A nanobody against an archaeal DUF424 protein

The starting design is a nanobody set against a DUF424 domain-containing protein from Nanoarchaeota, with CDR2 lying along an exposed strand and over a hydrophobic patch. All structures and binding outcomes described here come from calculation, not measurement.

Target sequence: MIFLKKIESKDGLILILCDKDLYGKEFSEGEVVISINDFYIGEEVNEVEPSILEEAIMINAIGKEAIDILIKNSILKDDDIGEIRYVKGVPYIFIVKDEV

Starting nanobody sequence: QVQLQESGGGLVQAGGSLRLSCAASGGTDSLLAMAWFRQAPGKAREFAAGISVQFNIKDYEDSVKGRFTISRDNAKNTMYLQMNSLKPEDTAVYYCAAKLISSKNTDPRDQADYYWGKGTQVTVSS

This is the structural model for those sequences.
């Protein structure tokens, strides 16, 4: 179960995916701090439609389930696994898509 | 175009506290990051603290971590910097900065592609 938050901007669709179980927690390691507050609240889902994942110009994902959804839908491929960052073992990634 | 207005600077004794505010307007739906940079007299402008707008991830320069806290009120498009345990070496002009998603520059420490506020003076006396 994750939160899916959709933000429509003039530049395009932005998606925020966050594991529901992380809500209310804070993770700090080195210079980075992640606080899972009400900003991350969105629609509660187990899956995300591939079409909106492909449409989005930016996808922000935090948590194992959120990352697994991106892998399952081929948004993150084997080459991209090294771009996943971690704070206290919690994975997260920013994806900003190039325009052609 | 993004417009930024800082407030909350001033004179404070060492060990004291200040809270800086930065109000953002114009295109704020498309913000990627906001940050505070500072420039001491005769020195380069340096990163102090930043926040990923769309992910709410905070990043701090080592010299301020534990003393400074960055936060953002999404509803008001306002960023804050709570500055505690201030030291004379914190004396600088503090600049609010914001960059758009269209820049594709995801590094909050990189000065490229930022829009800049006018700055607010912080002076910490011994």
């Amino acid at each position: 179960m994750i939160f899916l938050k959709k933000i429509e901007s003039k530049d395009g669709l932005i998606l925020i995916l966050c594991d529901k179980d992380l809500y209310g927690k804070e993770f700090s390691e080195g210079e980075v701090v992640i606080s899972i507050n009400d900003f991350y609240i969105g629609e509660e889902v187990n899956e995300v439609e591939p079409s909106i994942l492909e449409e989005a110009i930016m996808i922000n994902a935090i948590g194992k389930e959120a990352i697994d959804i991106l892998i399952k839908n081929s948004i993150l491929k084997d080459d991209d696994i090294g771009e996943i960052r971690y704070v206290k073992g919690v994975p997260y990634i920013f994806i900003v898509k190039d325009e052609v | 175009q993004v417009q930024l207005q800082e407030s909350g600077g001033g004179l404070v004794q060492a060990g004291g506290s200040l809270r800086l505010s930065c109000a953002a307007s114009g295109g704020t739906d498309s913000l990627l990051a906001m940050a505070w940079f500072r420039q001491a007299p005769g020195k380069a402008r340096e990163f102090a603290a930043g926040i990923s707008v769309q992910f709410n991830i905070k990043d701090y320069e080592d010299s301020v971590k534990g003393r400074f806290t960055i936060s953002r009120d999404n509803a008001k498009n306002t960023m804050y910097l709570q500055m505690n345990s201030l030291k004379p070496e914190d004396t600088a002009v503090y600049y609010c900065a914001a960059k758009l998603i269209s820049s594709k520059n995801t590094d909050p420490r990189d000065q490229a592609d930022y829009y800049w506020g006018k700055g607010t003076q912080v002076t910490v006396s011994s």

Residues are numbered sequentially along each chain, without an antibody numbering scheme. Binder K58 and Y60 form backbone hydrogen bonds with target V33 and E31, while binder F55 and I57 rest against target F94. From CDR1, S30 hydrogen-bonds to target D11, and from CDR3, R109 forms a salt bridge with target E31. Each variant is built on and compared with the working design, the best found so far, which at first is this starting sequence.

The first variant changes F to H at position 55 and N to G at position 56. Binder F55 lies against target N60 and F94 and makes a backbone hydrogen bond to target Y40, while N56 leans on target F39. The pair is predicted to be deleterious and is dropped. No reliable pose emerges; a more polar ring and a missing side chain could each weaken the packing.

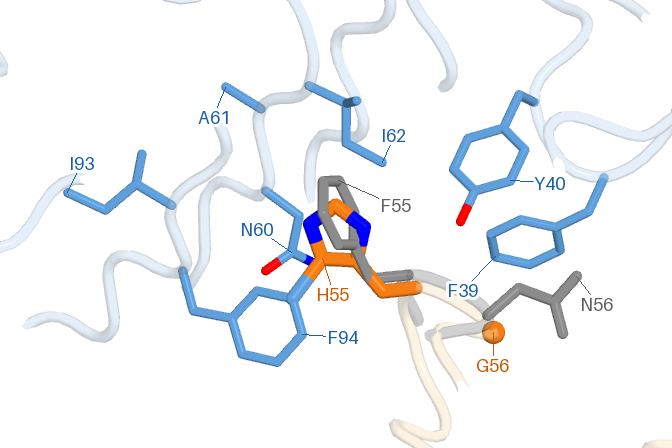
F to H at 55 and N to G at 56 near target F39, Y40, N60 and F94, with old side chains gray, new ones orange and target residues blue. In every panel, a dashed line is a polar contact in that particular model; the description keeps to bonds found in a majority of the models.

Next, S to G at position 52 accompanies S to F at position 102. The serines only graze target F94 and D11, respectively. The calculation disfavors this variant and cannot place it with confidence. Such light contacts do little to explain the loss.

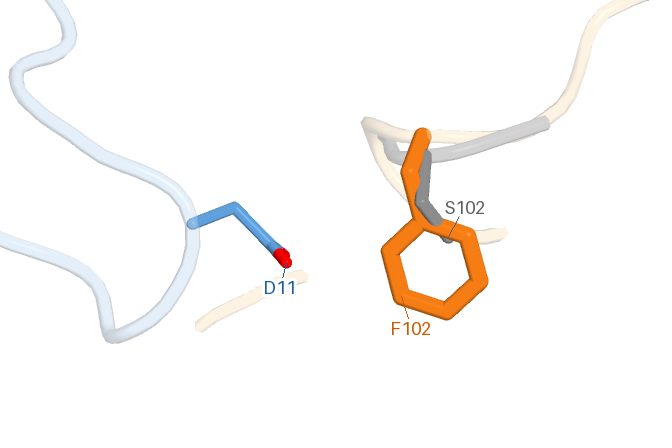
S to F at 102 near target D11, with the variant laid onto the earlier design's pose.

Another variant combines V to D at position 53, which brushes target F39, with F to Y at position 55, the ring beside target N60 and F94. The modelled interaction gets weaker, and the pose is uncertain. Both substitutions add polarity near aromatic target residues, a possible cost. The starting design remains in place.

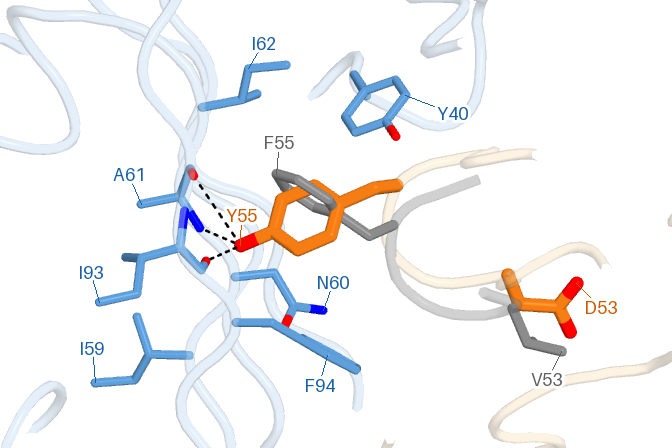
V to D at 53 and F to Y at 55, with target Y40, N60, I62 and F94.

L to F at position 32 is then paired with N to M at position 56. The leucine touches target M58, and the asparagine target F39. This combination is predicted to improve binding and becomes the working design. Binder F32 reaches target F94 as well as M58, and M56 keeps the contact with target F39. In CDR3, I101 now meets target V96 and K104 meets target D98. Fuller nonpolar coverage probably helps, although neither substitution can be credited alone.

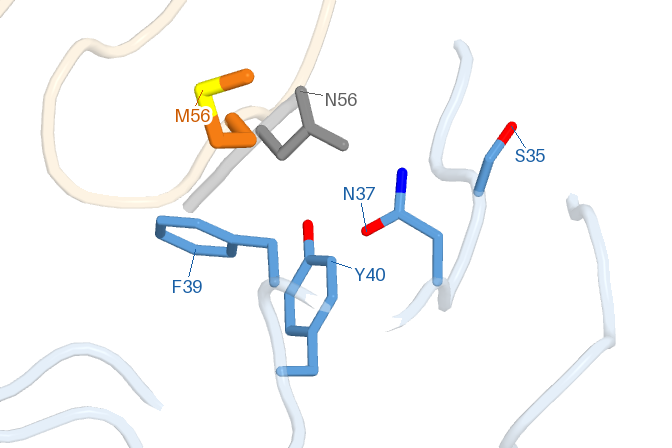
N to M at 56, with target S35, N37, F39 and Y40.

The following variant changes S to D at position 52 and Q to D at position 54. In the working design, S52 sits against target F94, and Q54 lies on target I14 and M58 with a backbone hydrogen bond to target N60. The result is computed to be strongly unfavorable, with no dependable pose. Carboxylates would have to shed water to enter this largely nonpolar surface, which is a likely penalty.

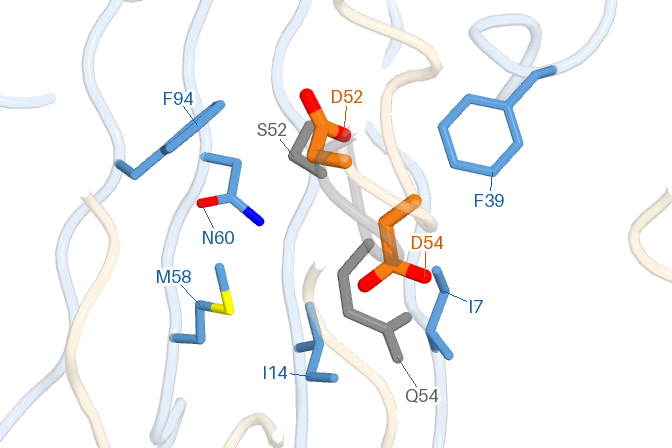
S to D at 52 and Q to D at 54, with target I14, M58, N60 and F94.

I to L at position 101 rearranges the branching of a side chain that touches target M58 and V96. It is predicted to impair binding severely. The leucine keeps target M58 but trades V96 for I14, while binder S52 loses target F94 and Q54 loses target I14. Shape appears to matter here, since a residue of the same size and similar hydrophobicity disturbs the CDR2 contacts.

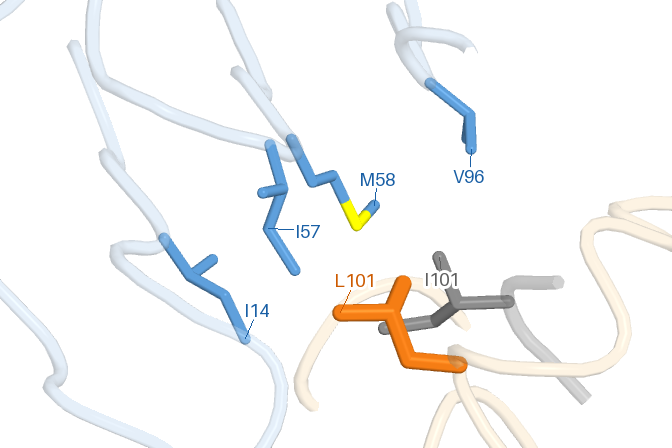
I to L at 101, with target I14, M58 and V96.

T to K at position 28 comes with I to Y at position 57. The threonine is only marginally in contact with target K10 and D11, whereas the isoleucine nestles among target I34, Y92 and F94. The calculation heavily disfavors the pair and finds no convincing pose. Tyrosine may be too bulky for that space, though the lysine could also contribute.

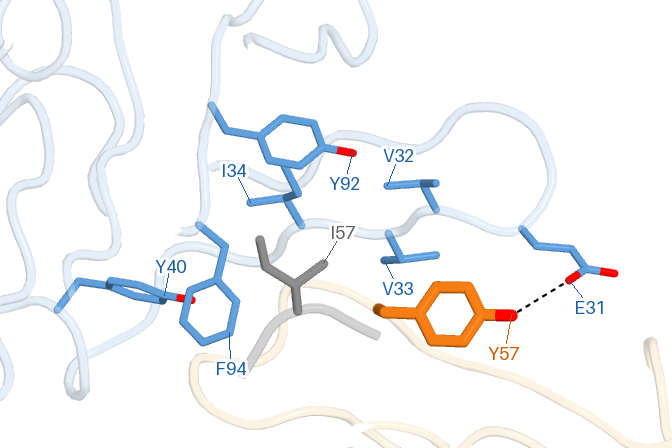
I to Y at 57, with target V32, I34, Y92 and F94.

The next substitutions are S to E at position 52, beside target F94, and F to K at position 55. In the working design, binder F55 is surrounded by target I16, Y40, N60, A61, I62, Y92 and F94. The modelled interaction becomes much weaker, and the binder has no well-defined placement. Losing an enclosed aromatic ring and bringing charges into a hydrophobic site are both plausible causes.

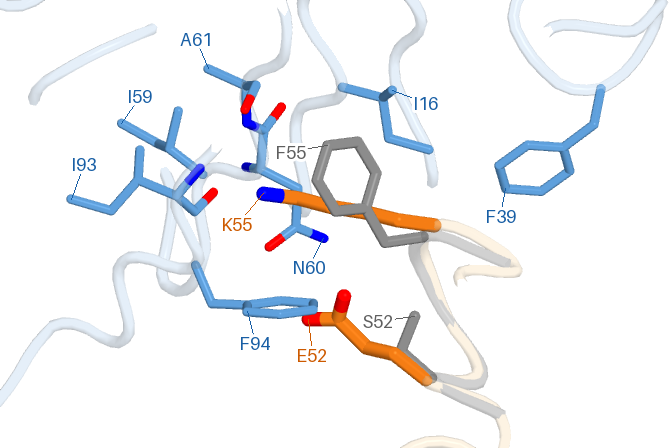
S to E at 52 and F to K at 55 near target I16, N60 and F94, with the variant laid onto the earlier design's pose.

R to K at position 109 alters the CDR3 residue that forms a salt bridge with target E31. The substitution is predicted to be beneficial and joins the working design. Lysine makes the same salt bridge, so the contacts do not explain why it is preferred.

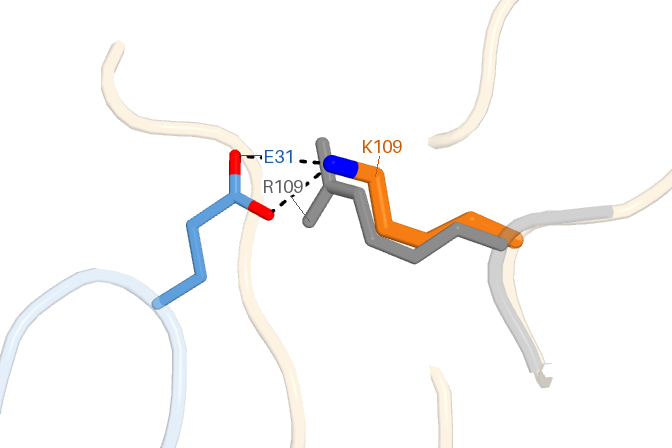
R to K at 109, with target E31.

S to R at position 52 is next combined with K to S at position 58. The serine touches target F94, and the lysine's backbone pairs with that of target V33. This variant is predicted to be highly deleterious. S58 preserves the backbone bond, but R52 finds no stable partner. Binder F55 loses contact with target Y40 and I62, and K104 loses a hydrogen bond to the backbone of target D98. The pair seems to unseat the neighboring phenylalanine while leaving the strand pairing intact.

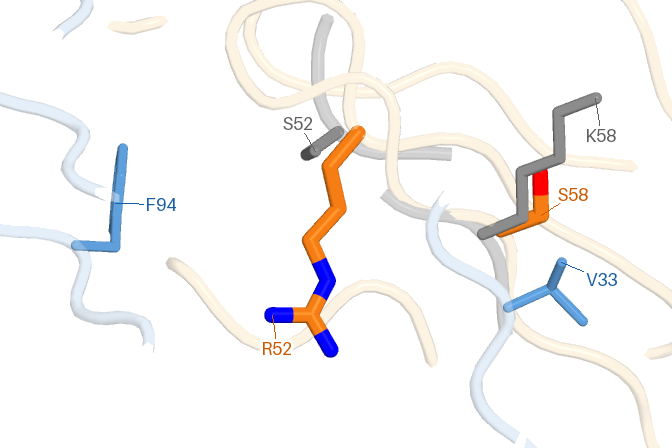
S to R at 52 and K to S at 58, with target V33 and F94.

A further variant makes F to V at position 32 and K to M at position 109. The phenylalanine covers target M58 and F94, and the lysine pairs with the charge of target E31. These changes are strongly disfavored by the calculation, which yields no trustworthy pose. Valine has less reach and methionine cannot form a salt bridge, so either or both may be responsible.

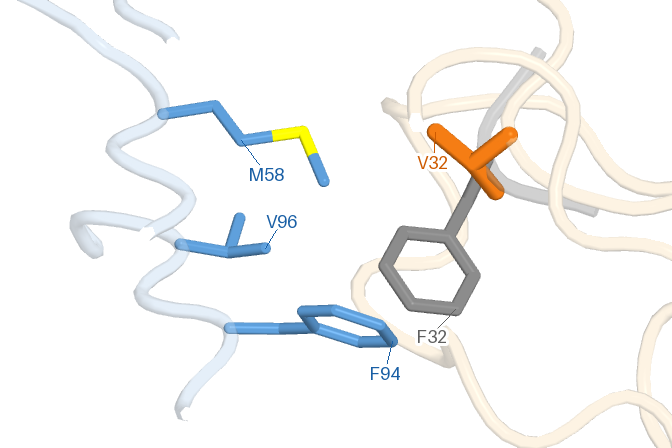
F to V at 32, with target M58, F94 and V96.

T to I at position 28 changes a CDR1 residue with no persistent target contact in the working design. The effect is predicted to be neutral, and threonine is retained. Isoleucine just skims target K10, consistent with a position at the margin of the interface.

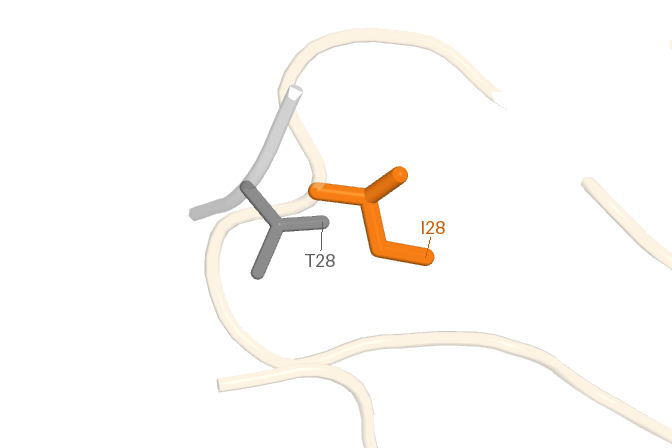
T to I at 28, with no target residue near enough to be drawn.

I to V at position 57 is introduced alongside D to N at position 59. The isoleucine contacts target I34, Y92 and F94, and the aspartate lightly touches target E31 and V32. Together they are computed to be highly favorable, and both enter the working design. Valine keeps target I34 and F94 but no longer reaches Y92, while asparagine makes the same faint contacts as aspartate. A smaller side chain may let CDR2 settle more easily, and removing a negative charge near target E31 may relieve repulsion. The variant does not separate these effects.

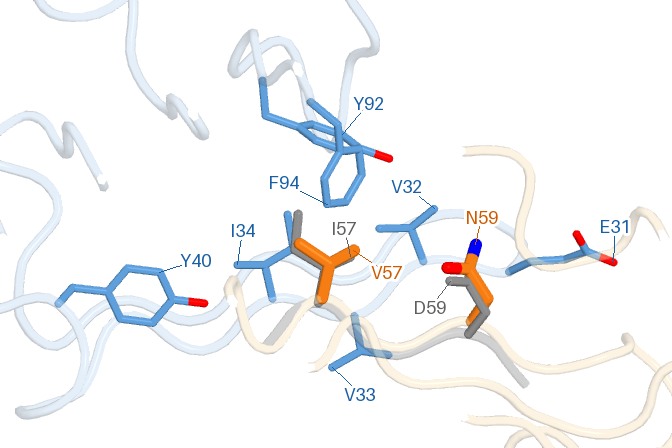
I to V at 57 and D to N at 59, with target E31, V32, I34, Y92 and F94.

V to M at position 57 lengthens the side chain resting on target I34 and F94. The modelled interaction weakens sharply. Methionine adds contacts with target V32 and Y92, but binder F55 gives up target Y92 and touches I34 instead. The longer chain probably crowds the phenylalanine, an example of how added contacts can accompany a poorer fit.

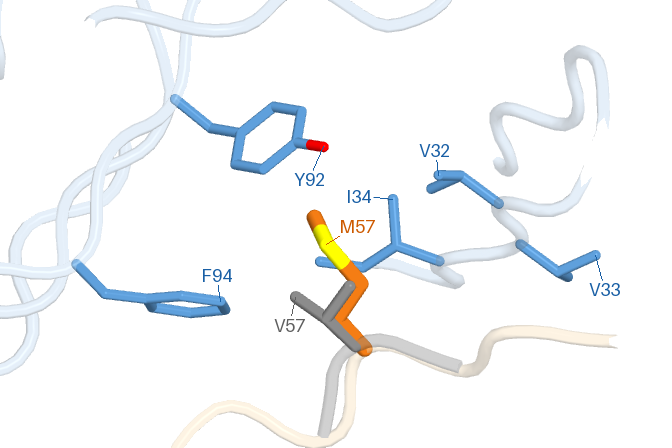
V to M at 57, with target V32, I34, Y92 and F94.

F to Y at position 55 is now made alone, adding a hydroxyl to the ring enclosed by target I16, Y40, N60, A61, I62, Y92 and F94. Predicted binding is greatly impaired. Tyrosine makes only glancing contact with target F39 and Y40, and binder Q54 loses target I14. The pocket apparently lacks either room or a polar partner for the hydroxyl.

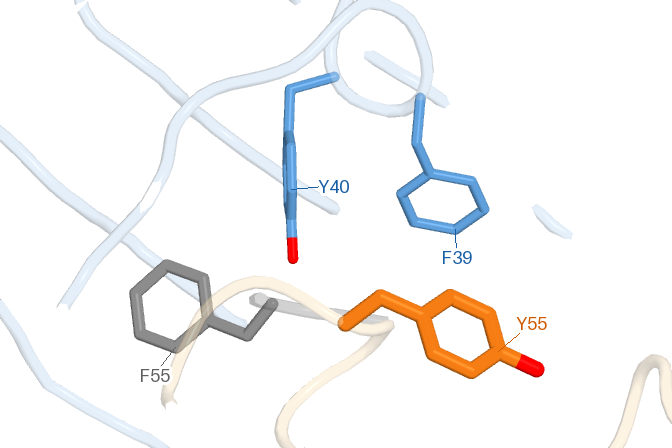
F to Y at 55 near target F39 and Y40, with the old binder laid onto the new pose.

S to R at position 52 is also made singly, replacing the small residue against target F94. It is computed to be very unfavorable. Arginine still touches target F94 but brings its charge close to target R85. Although binder T106 gains target V96, F32 loses target F94 and F55 loses target Y92. Crowding and repulsion probably both contribute. Neither would account for the earlier variant with glycine here, but that one carried a second substitution.

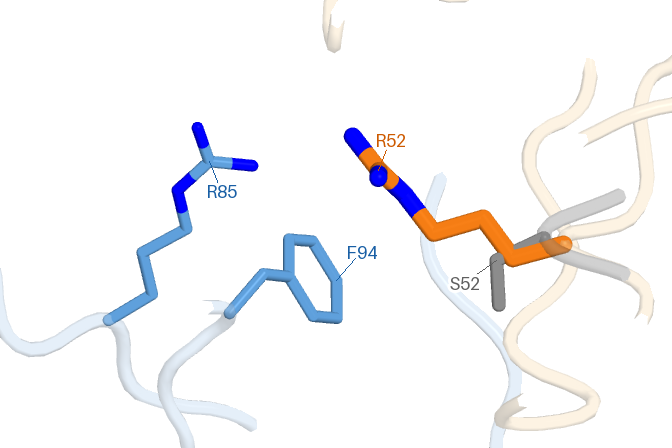
S to R at 52, with target R85 and F94.

V to W at position 57 puts a double ring where valine meets target I34 and F94. The calculation disfavors it by a wide margin, and no credible pose is found. Taken with methionine and tyrosine, this suggests a site with little spare volume.

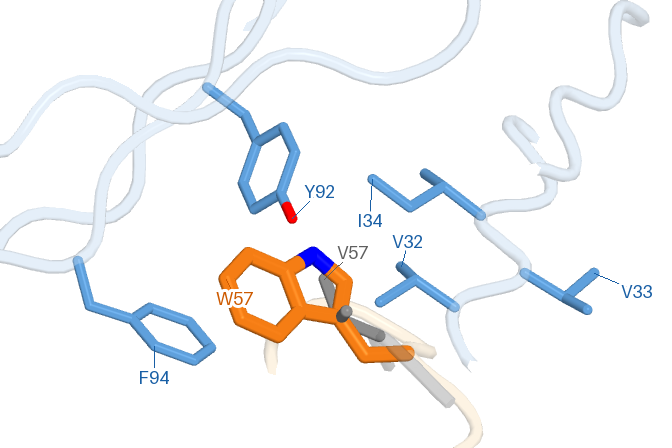
V to W at 57, with target V32, I34, Y92 and F94.

K to E at position 104 reverses the charge of a CDR3 residue lying on target V96. The substitution is predicted to be deleterious, and lysine stays. Glutamate keeps the V96 contact and hydrogen-bonds to the backbone of target E99, but it sits near the negative charge of target D98. Repulsion from this acidic loop likely outweighs the new bond.

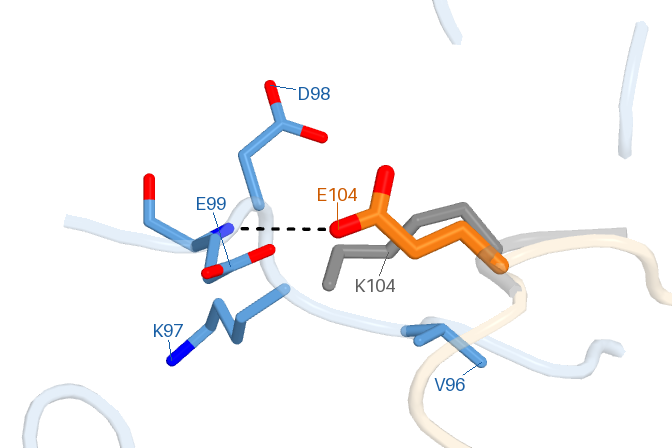
K to E at 104, with target V96, K97, D98 and E99.

D to E at position 29 is combined with K to P at position 58. The aspartate touches target K10, while the lysine lies against target V33 and pairs with its backbone. The modelled interaction is far weaker, and the pose is unresolved. Proline lacks an amide hydrogen and fits strands poorly, making it the likelier cause, though it is not tested alone.

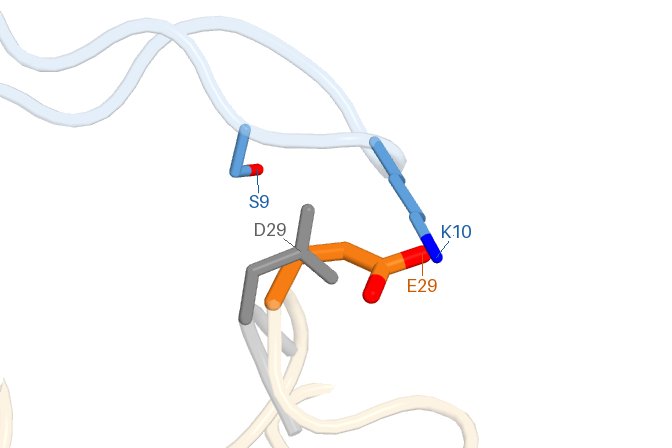
D to E at 29 near target S9 and K10, with the variant laid onto the earlier design's pose.

The best design overall carries L to F at position 32, N to M at position 56, I to V at position 57, D to N at position 59 and R to K at position 109. It is predicted to bind much better than the starting design, with a confidently modelled interface.

Final nanobody sequence: QVQLQESGGGLVQAGGSLRLSCAASGGTDSLFAMAWFRQAPGKAREFAAGISVQFMVKNYEDSVKGRFTISRDNAKNTMYLQMNSLKPEDTAVYYCAAKLISSKNTDPKDQADYYWGKGTQVTVSS

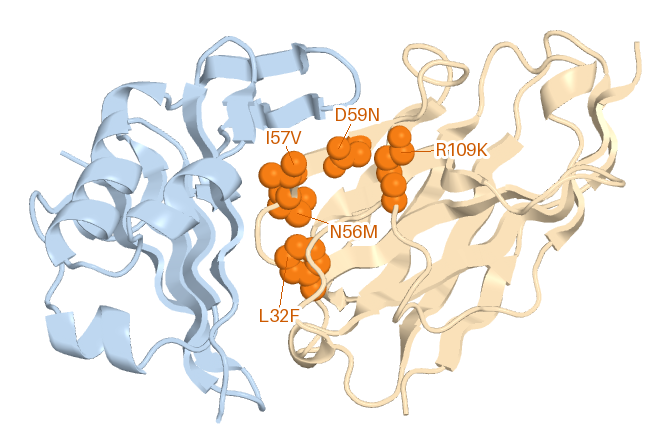
The whole final complex, with the target pale blue, the binder pale orange and side chains that differ from the start as orange spheres.

For this target, the predictions favor a closely fitted hydrophobic core centered on target F94. Binder position 55 is best served by phenylalanine, flanked by a small serine at 52 and a compact valine at 57. Isoleucine at 101 spans target I14, M58 and V96. Phenylalanine at 32 and methionine at 56, favored as a pair, cover target M58, F94 and F39.

Around that core, the predictions favor backbone pairing of binder positions 58 and 60 with target V33 and E31, lysine at 109 opposite target E31, and lysine over glutamate at 104. Neutral asparagine at 59 belongs to the best design, though its separate contribution is unknown. The changes to avoid, on this evidence, are charged residues at 52, polar replacements at 55, long or bulky side chains at 57, leucine at 101 and probably proline in the paired strand.